# Editing a minibinder for an archaeal acetyltransferase

The target is ribosomal protein S18-alanine N-acetyltransferase from a Candidatus Lokiarchaeota archaeon.

Target sequence: MKIEKVKINDLNQINSLEKTTFKDDSFSKETIEQLLYNNTFFFKLLNSNEKIIGFVIVLEQERNTLNIISLLIKEGYRNMGLGSFLLNHVLMEVEKSQIFKRIILNVRTSNLSALKLYKNHDFRIIKEIDNYYRIGDNAFLMELKL

Starting minibinder: MSLAQQIIKLVNDTLPTLGLGDVPPKKNLIKAKQMLIKAKELVIEAKLSKYILEDVEEAIDEVQKIIDGIEPKKALKKAKLFAFDALDKFKGQ

Predicted structure:
């Protein structure tokens, strides 16, 4: 398993993984292309066959705040510590830059595996937001201070 | 196509209309604004999360700032960020 920056040539593999995971709610291929050109960090997780089996997208918001907008591990590769492996890579790169103050994200309150992942990396729940997602689902806003 | 699917398409399509690089021509900004206004109307009709509505409204405001010449590179980045945030709130887990 290895982690590399996503390249423009990865568009089709990234889009395929996005579509398989989120189906009708997925980012469009054109939206993924926008994220390839407009991101702070966009890393891919590769298996031993050089296939993309996960990715993470991080965007900068105001006041030196990073937002993890997506962290995705392909079904069949989950519960192997690969989410932690990918997240640790982001944290290492953020530490190198020395300019960011915090990392935030939103996660469904029902997504217990994602909650465990982020808590194990010292993210704290700072707020529960009622009806954050399209129909009725709540989110935890989570934060890691740097 | 459901109201949610129409909104997702409109917001997704706003992004290529705004382009990949520099501030696009005014005709593209007007088109993007019209698409976001339509998306806003559908969000209200569908009675979706106020946070989706807020993202779409903020994206409209940022596109208007570009049209008005107010910090256009910053406003372009922010318009796209609000569009991404709106789209993310539709993803089913």

All structures here are predictions, and every binding outcome is computed from them rather than measured.

Mutant 1. With F84M, computed binding goes down sharply. In the starting design, F84 projects from the binder's fourth helix and lies against target residues T31, Q34, L35 and L59. Methionine reaches only L35, and farther away the binder's I52, K89 and F90 lose contacts with the target's R134. Both side chains are hydrophobic, so the difference is probably shape: a broad, rigid ring can cover a patch that a thin, flexible chain cannot. The starting design remains the parent sequence, the best so far and the base for the next edit.

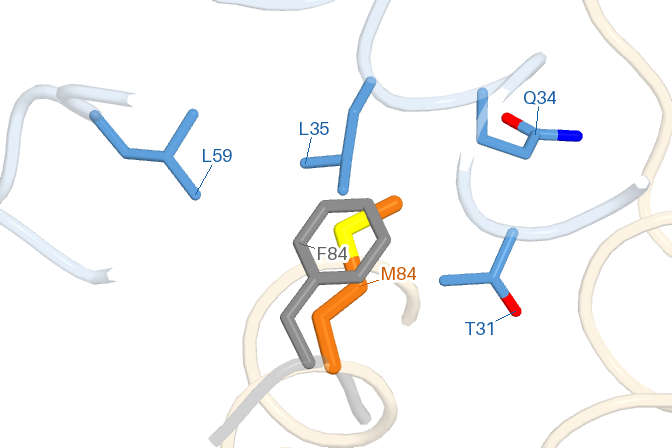
F84M beside target residues T31, Q34, L35 and L59, with the old side chain in gray, the new one in orange and the target's residues in blue. The close-ups each come from a single predicted structure, whose polar contacts are dashed; the discussion ignores those that don't recur across predictions.

Mutant 2. Y51H, in the binder's third helix, is predicted to be neutral. Tyrosine rests against the target's I129 and Y132. Histidine does the same and adds a hydrogen bond to the backbone of target D130. A smaller ring seems adequate here, and the extra bond may do little more than replace one that the backbone could make with water. The parent keeps Y51.

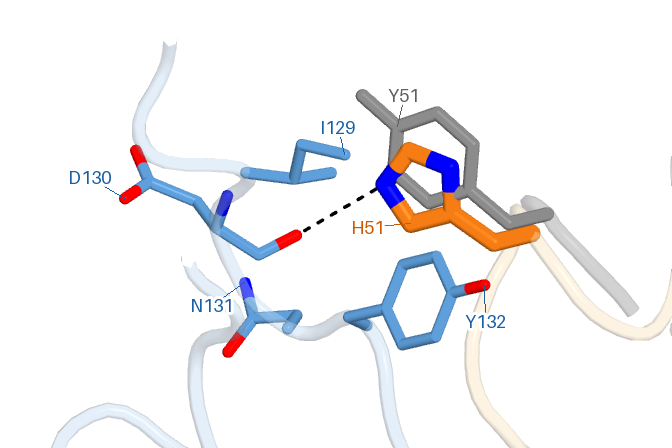
Y51H with target residues I129, D130, N131 and Y132.

Mutant 3. The L87Y mutant scores far below the parent sequence. Leucine, on helix 4, makes a simple nonpolar contact with the target's F27. Tyrosine keeps that contact, extends to S26 and hydrogen bonds to the target backbone at D25, S26 and F27, while binder K91 loses its backbone hydrogen bond to target R108. The added contacts do not explain such a drop, though the larger, more polar side chain may crowd this target loop. Leucine stays.

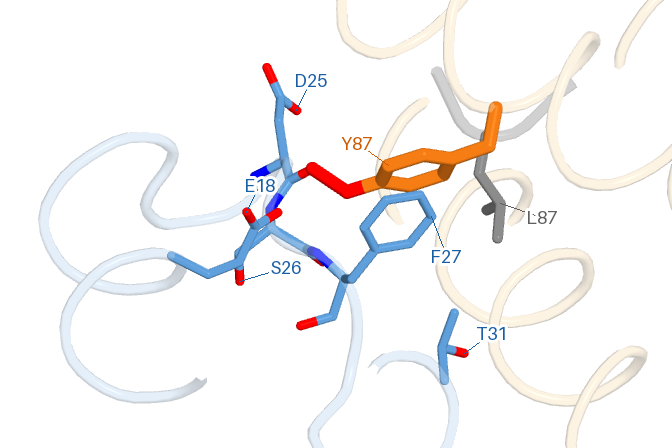
L87Y with target residues E18, D25, S26, F27 and T31.

Mutant 4. K80N is predicted to destabilize the complex severely. The long lysine on helix 4 hydrogen bonds to the target's Q34, whereas asparagine finds no lasting partner. Contacts also shift around the binder's first helix. L15 no longer leans on target Q34, L20 leaves E33, and N12 trades a hydrogen bond to S28 for one to the backbone of S26, while I8 meets D25. Asparagine can hydrogen bond too, so the likely problem is reach. The edit is dropped.

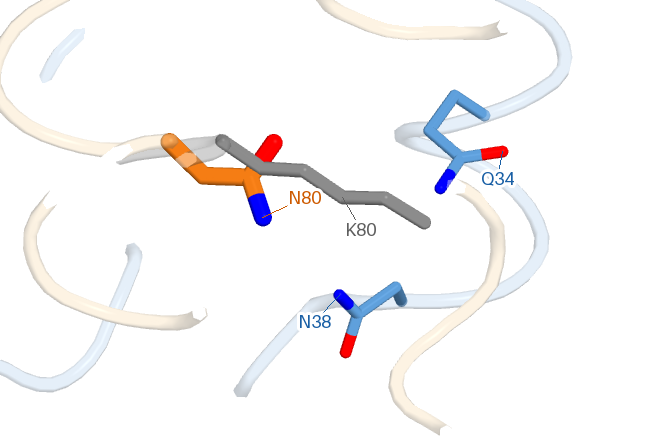
K80N with target residues Q34 and N38.

Mutant 5. Made together, L48A and K91R are predicted to be beneficial. The first edit, in a binder loop, gives up leucine's contact with the target's R134. The second, at the end of helix 4, preserves the salt bridge to target E18 and the contacts with F22 and F27. Arginine lets go of D25 and R108, but lies against E18 and hydrogen bonds to S70. The binder's last residue, Q93, also gains contacts with target F22, L71 and N111. Arginine's flat, charged tip plausibly suits a site that mixes an acid with aromatic rings, but neither edit is tested alone, so the credit cannot be assigned. Both enter the parent sequence.

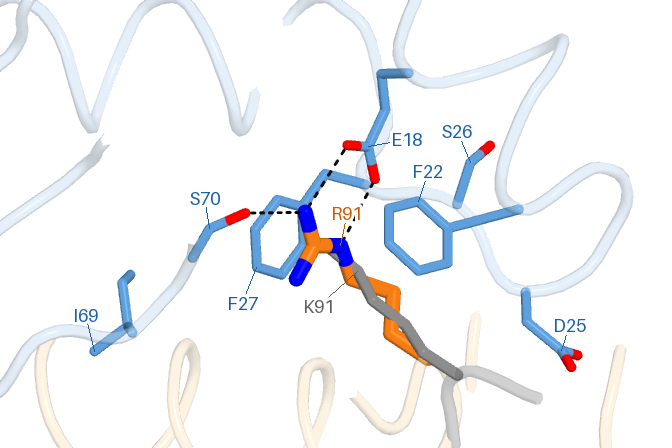
K91R with target residues E18, F22, D25, S26, F27, I69 and S70.

Mutant 6. Computed binding holds steady with K78Q. The lysine, on helix 4, forms a salt bridge with the target's E62, and the uncharged glutamine makes no persistent contact. That ion pair apparently contributes little, as is common when water competes for both charges. The parent sequence retains K78.

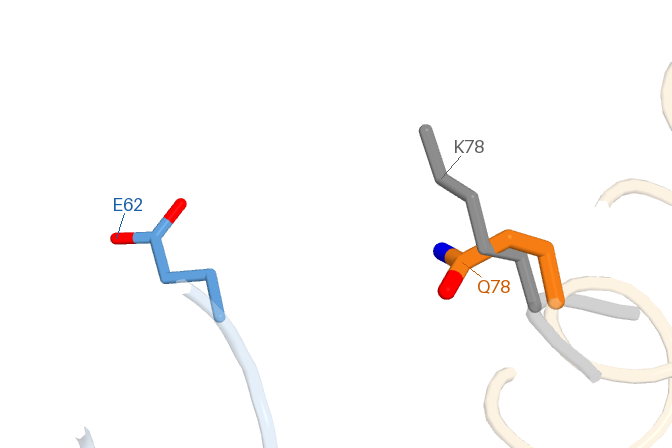
K78Q with target residue E62.

Mutant 7. F90H is predicted to be deleterious. Both rings sit against the target's R134, so the contact at this helix 4 position survives. Elsewhere, binder Y51 picks up target N131, while binder Q93 loses its contact with F22 and its hydrogen bond to the L71 backbone. Phenylalanine may offer arginine a better face for a cation–π interaction, or the cost may lie in the disturbed binder tail. F90 is kept.

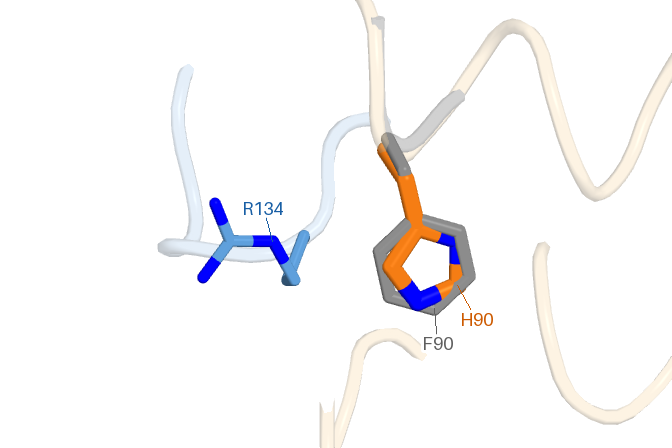
F90H with target residue R134.

Mutant 8. Computed binding falls steeply with K89S. Lysine, on helix 4, both touches and hydrogen bonds to the target's Y132, and so does serine. The surroundings change, however. Binder S49 loses its hydrogen bond to the target's N131 backbone and Q93 loses F22 and N111, while S49, D85 and R91 gain contacts with target Y132, Q61 and R108, respectively. This mixed exchange does not account for the size of the loss. Lysine's length or charge may matter beside the tyrosine ring, and it stays in the parent.

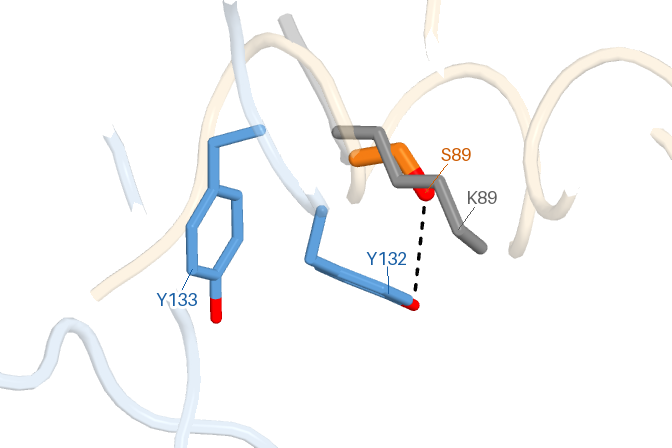
K89S with target residues Y132 and Y133.

Mutant 9. The N12H mutant scores below the parent sequence. Asparagine, on helix 1, hydrogen bonds to the target's S28 and T31 and to the S28 backbone. Histidine keeps the side-chain bonds, moves the backbone bond to S26 and spreads onto F27 and T31. Meanwhile, binder Q5 loses its hydrogen bond to target D24. At the binder's other end, Q93 exchanges target F22 and L71 for N106, and R91 gains R108. The compact amide may fit this loop without displacing its neighbors as the ring seems to. The edit is not carried forward.

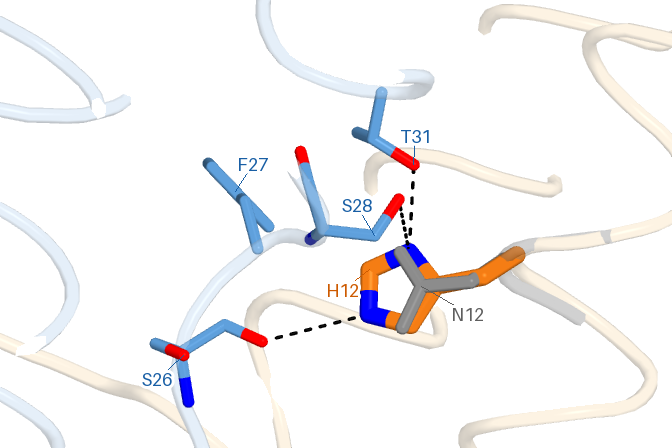
N12H with target residues S26, F27, S28 and T31.

Mutant 10. Combining S49L with D85T is predicted to destabilize the complex. Serine, in the loop before helix 3, hydrogen bonds to the target backbone at N131 and Y132. Leucine's side chain cannot do that and settles against R134 instead. On helix 4, D85 only grazes target Q61 and N67, and threonine has no stable contact. Binder L81 gains target Q61, and Q93 loses its bond to L71. Removing the serine hydroxyl is a plausible cause, although the paired edits leave this open. Neither is kept.

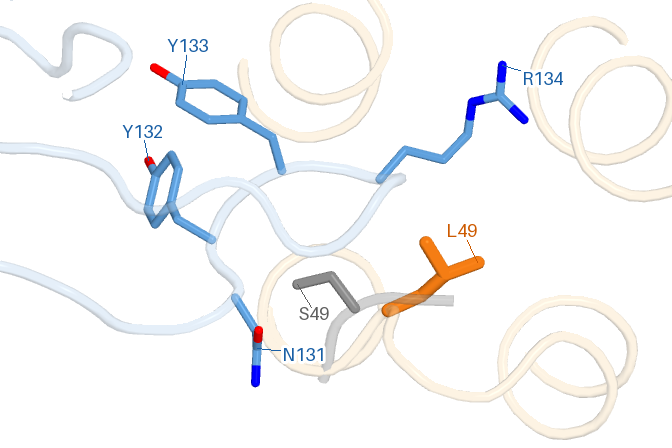
S49L with target residues N131, Y132, Y133 and R134.

Mutant 11. With D88V, computed binding goes up. The aspartate on helix 4 sits just at the edge of contact with the target's F27, I69 and Y133, an awkward and largely nonpolar setting for a charge. Valine rests firmly against F27. Binder Q93 loses hydrogen bonds to target L71 and N111, but the mutant comes out ahead anyway, probably because a hydrophobic side chain avoids the cost of stripping water from a carboxylate. V88 joins A48 and R91 in the parent sequence.

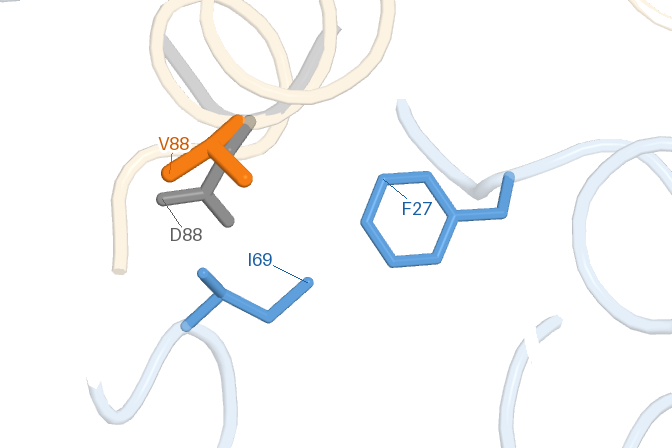
D88V with target residues F27 and I69.

Mutant 12. Y51H, now made on the updated parent, scores about level with it. As before, histidine preserves tyrosine's contacts with target I129 and Y132 and adds a hydrogen bond to the D130 backbone. Seeing the same result in two backgrounds supports the idea that either ring serves here. Tyrosine remains.

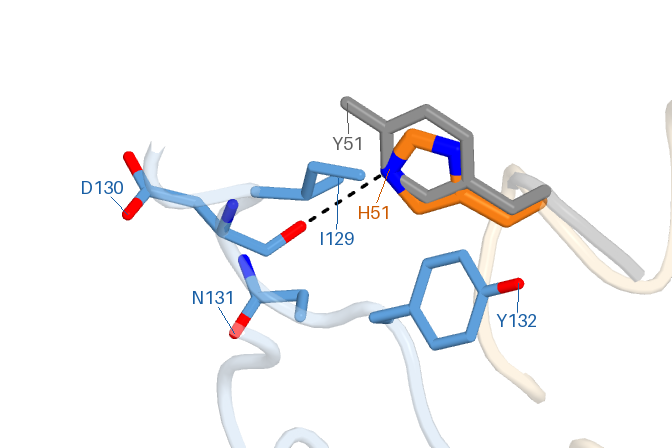
Y51H with target residues I129, D130, N131 and Y132.

Mutant 13. The pair L15M and V88L is predicted to be neutral. On helix 1, methionine reproduces leucine's contacts with the target's T31 and Q34, including the hydrogen bond from the binder backbone to Q34. At position 88, leucine keeps target F27 and extends to I69, and binder K80 now also lies against Q34. Both sites seem to accept a similar hydrophobic residue, unless opposing effects cancel. The parent sequence is unchanged.

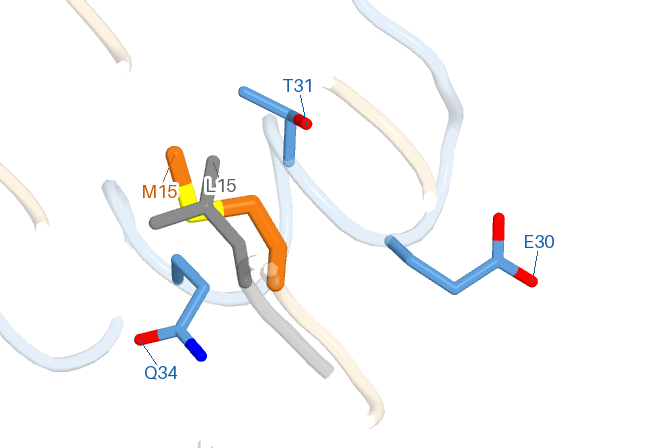
L15M with target residues E30, T31 and Q34.

Mutant 14. A4D is predicted to stabilize the complex. Alanine, near the start of helix 1, hardly reaches the target's R134, while aspartate forms a salt bridge with it. The arginine's other partners rearrange: binder I52 loses its contact and K89 its backbone hydrogen bond, while the backbone of F90 gains one. Binder Q5 also settles against target D24, and V88 against I69. The gain most likely comes from giving a nearby positive charge a negative partner. D4 becomes part of the parent sequence.

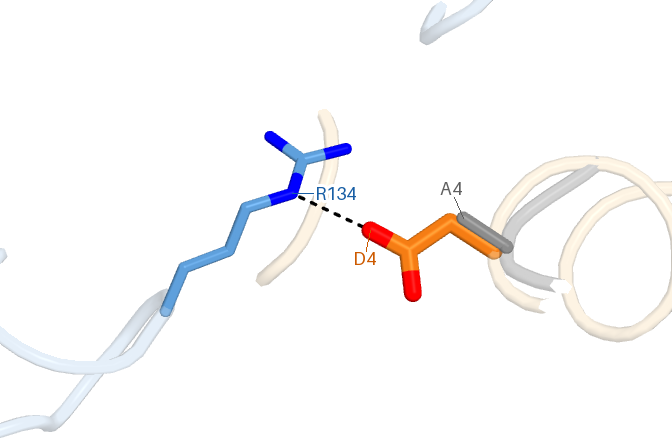
A4D with target residue R134.

Mutant 15. D4E leaves computed binding essentially unchanged. Glutamate maintains the salt bridge with the target's R134, and its longer chain also lies against the arginine. Since both acids do about equally well, charge appears to matter more than length here. The parent keeps aspartate.

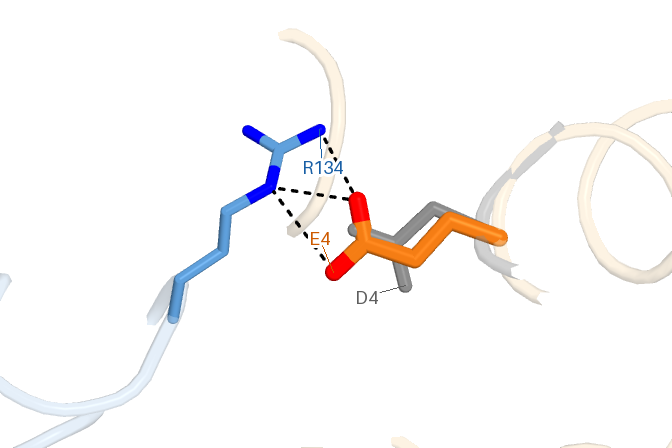
D4E with target residue R134.

Mutant 16. Together, G19A and R91M are predicted to be strongly deleterious. G19, in the loop after helix 1, hydrogen bonds through its backbone to the target's Q34, whereas alanine only brushes Q34 and N38. At position 91, methionine gives up the salt bridge to target E18, the hydrogen bond to S70 and the contact with F22, lying along D25, S26 and F27 instead. Binder Q5 loses target D24, and N12 loses its bond to the S28 backbone. New contacts from binder I52, K78 and L81 do not compensate. Leaving E18 without its positive partner looks costly, but either edit could contribute. Both are discarded.

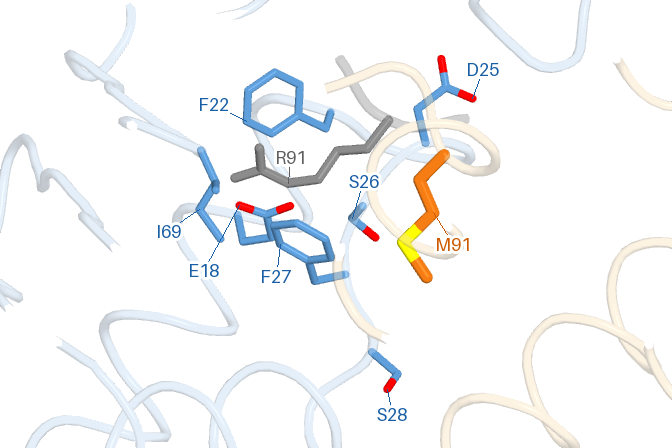
R91M with target residues E18, F22, D25, S26, F27, S28 and I69.

Mutant 17. G19L scores on a par with the parent sequence. The binder's backbone hydrogen bond to target Q34 survives, the new side chain adds no contact, and binder K78 regains its salt bridge with target E62. Glycine is evidently not required here. That points toward R91M as the main problem in the previous mutant, though alanine is never tested alone and did lose the Q34 bond. The parent stays as it is.

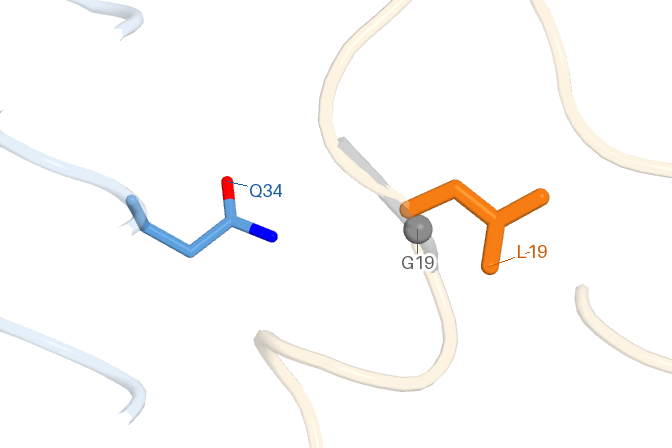
G19L with target residue Q34.

Mutant 18. D85L is predicted to be neutral. Aspartate, on helix 4, makes only marginal contact with the target's Q61 and N67. Leucine is similarly peripheral to those residues and to I69, while binder L81 gains a contact with Q61. Unlike at position 88, replacing the acid with a hydrophobic residue brings no benefit, presumably because it never sits snugly on the target. This tolerance also hints that S49L was the costly edit in mutant 10, without proving it. D85 is retained.

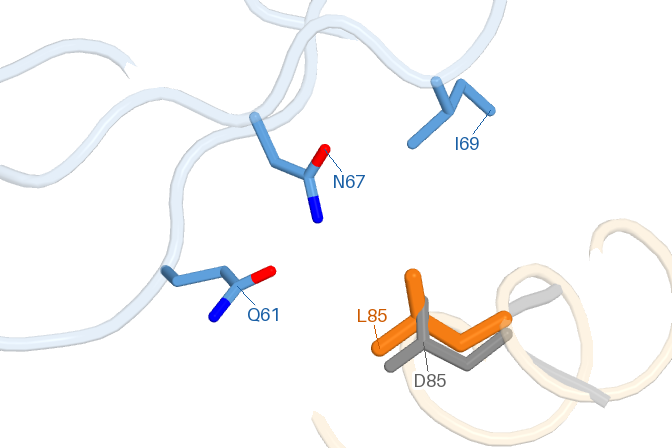
D85L with target residues Q61, N67 and I69.

The best design overall is mutant 14, which carries A4D, L48A, D88V and K91R. It scores far above the starting design, and its interface is predicted with confidence.

Final sequence: MSLDQQIIKLVNDTLPTLGLGDVPPKKNLIKAKQMLIKAKELVIEAKASKYILEDVEEAIDEVQKIIDGIEPKKALKKAKLFAFDALVKFRGQ

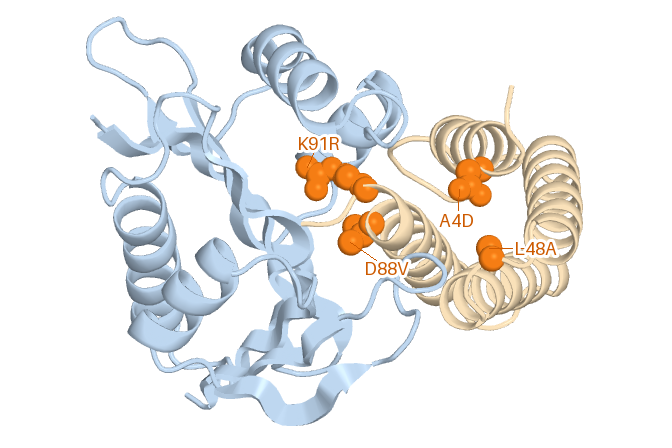
The final complex, with the target in pale blue, the binder in pale orange and the side chains that differ from the start as orange spheres.

The predictions favor a binder whose fourth helix presents a well-fitted hydrophobic face. That means phenylalanine at 84 against the target's T31, Q34, L35 and L59, leucine at 87 against F27, and valine or perhaps leucine at 88 against F27 and I69. At binder position 90, near target R134, phenylalanine is preferred over histidine.

Around that face, they favor specific charged and polar partners: an acid at binder position 4 for target R134, and a positive residue at 91 for E18, with arginine in the best design. Long lysines at 80 and 89 suit the target's Q34 and Y132, and asparagine at 12 suits S28 and T31. Serine at 49 probably helps by bonding to the target backbone at N131 and Y132. Binder positions 19, 51, 78 and 85, and probably 15, tolerate the substitutions tried.

The changes to avoid, by these predictions, are a thinner side chain at 84, short replacements for the lysines at 80 and 89, bulkier polar rings at 12 or 87, an acid at 88 and, most likely, loss of the charge at 91. Extra hydrogen bonds alone do not reliably raise computed binding, and this target appears to reward side chains whose size and charge match their surroundings.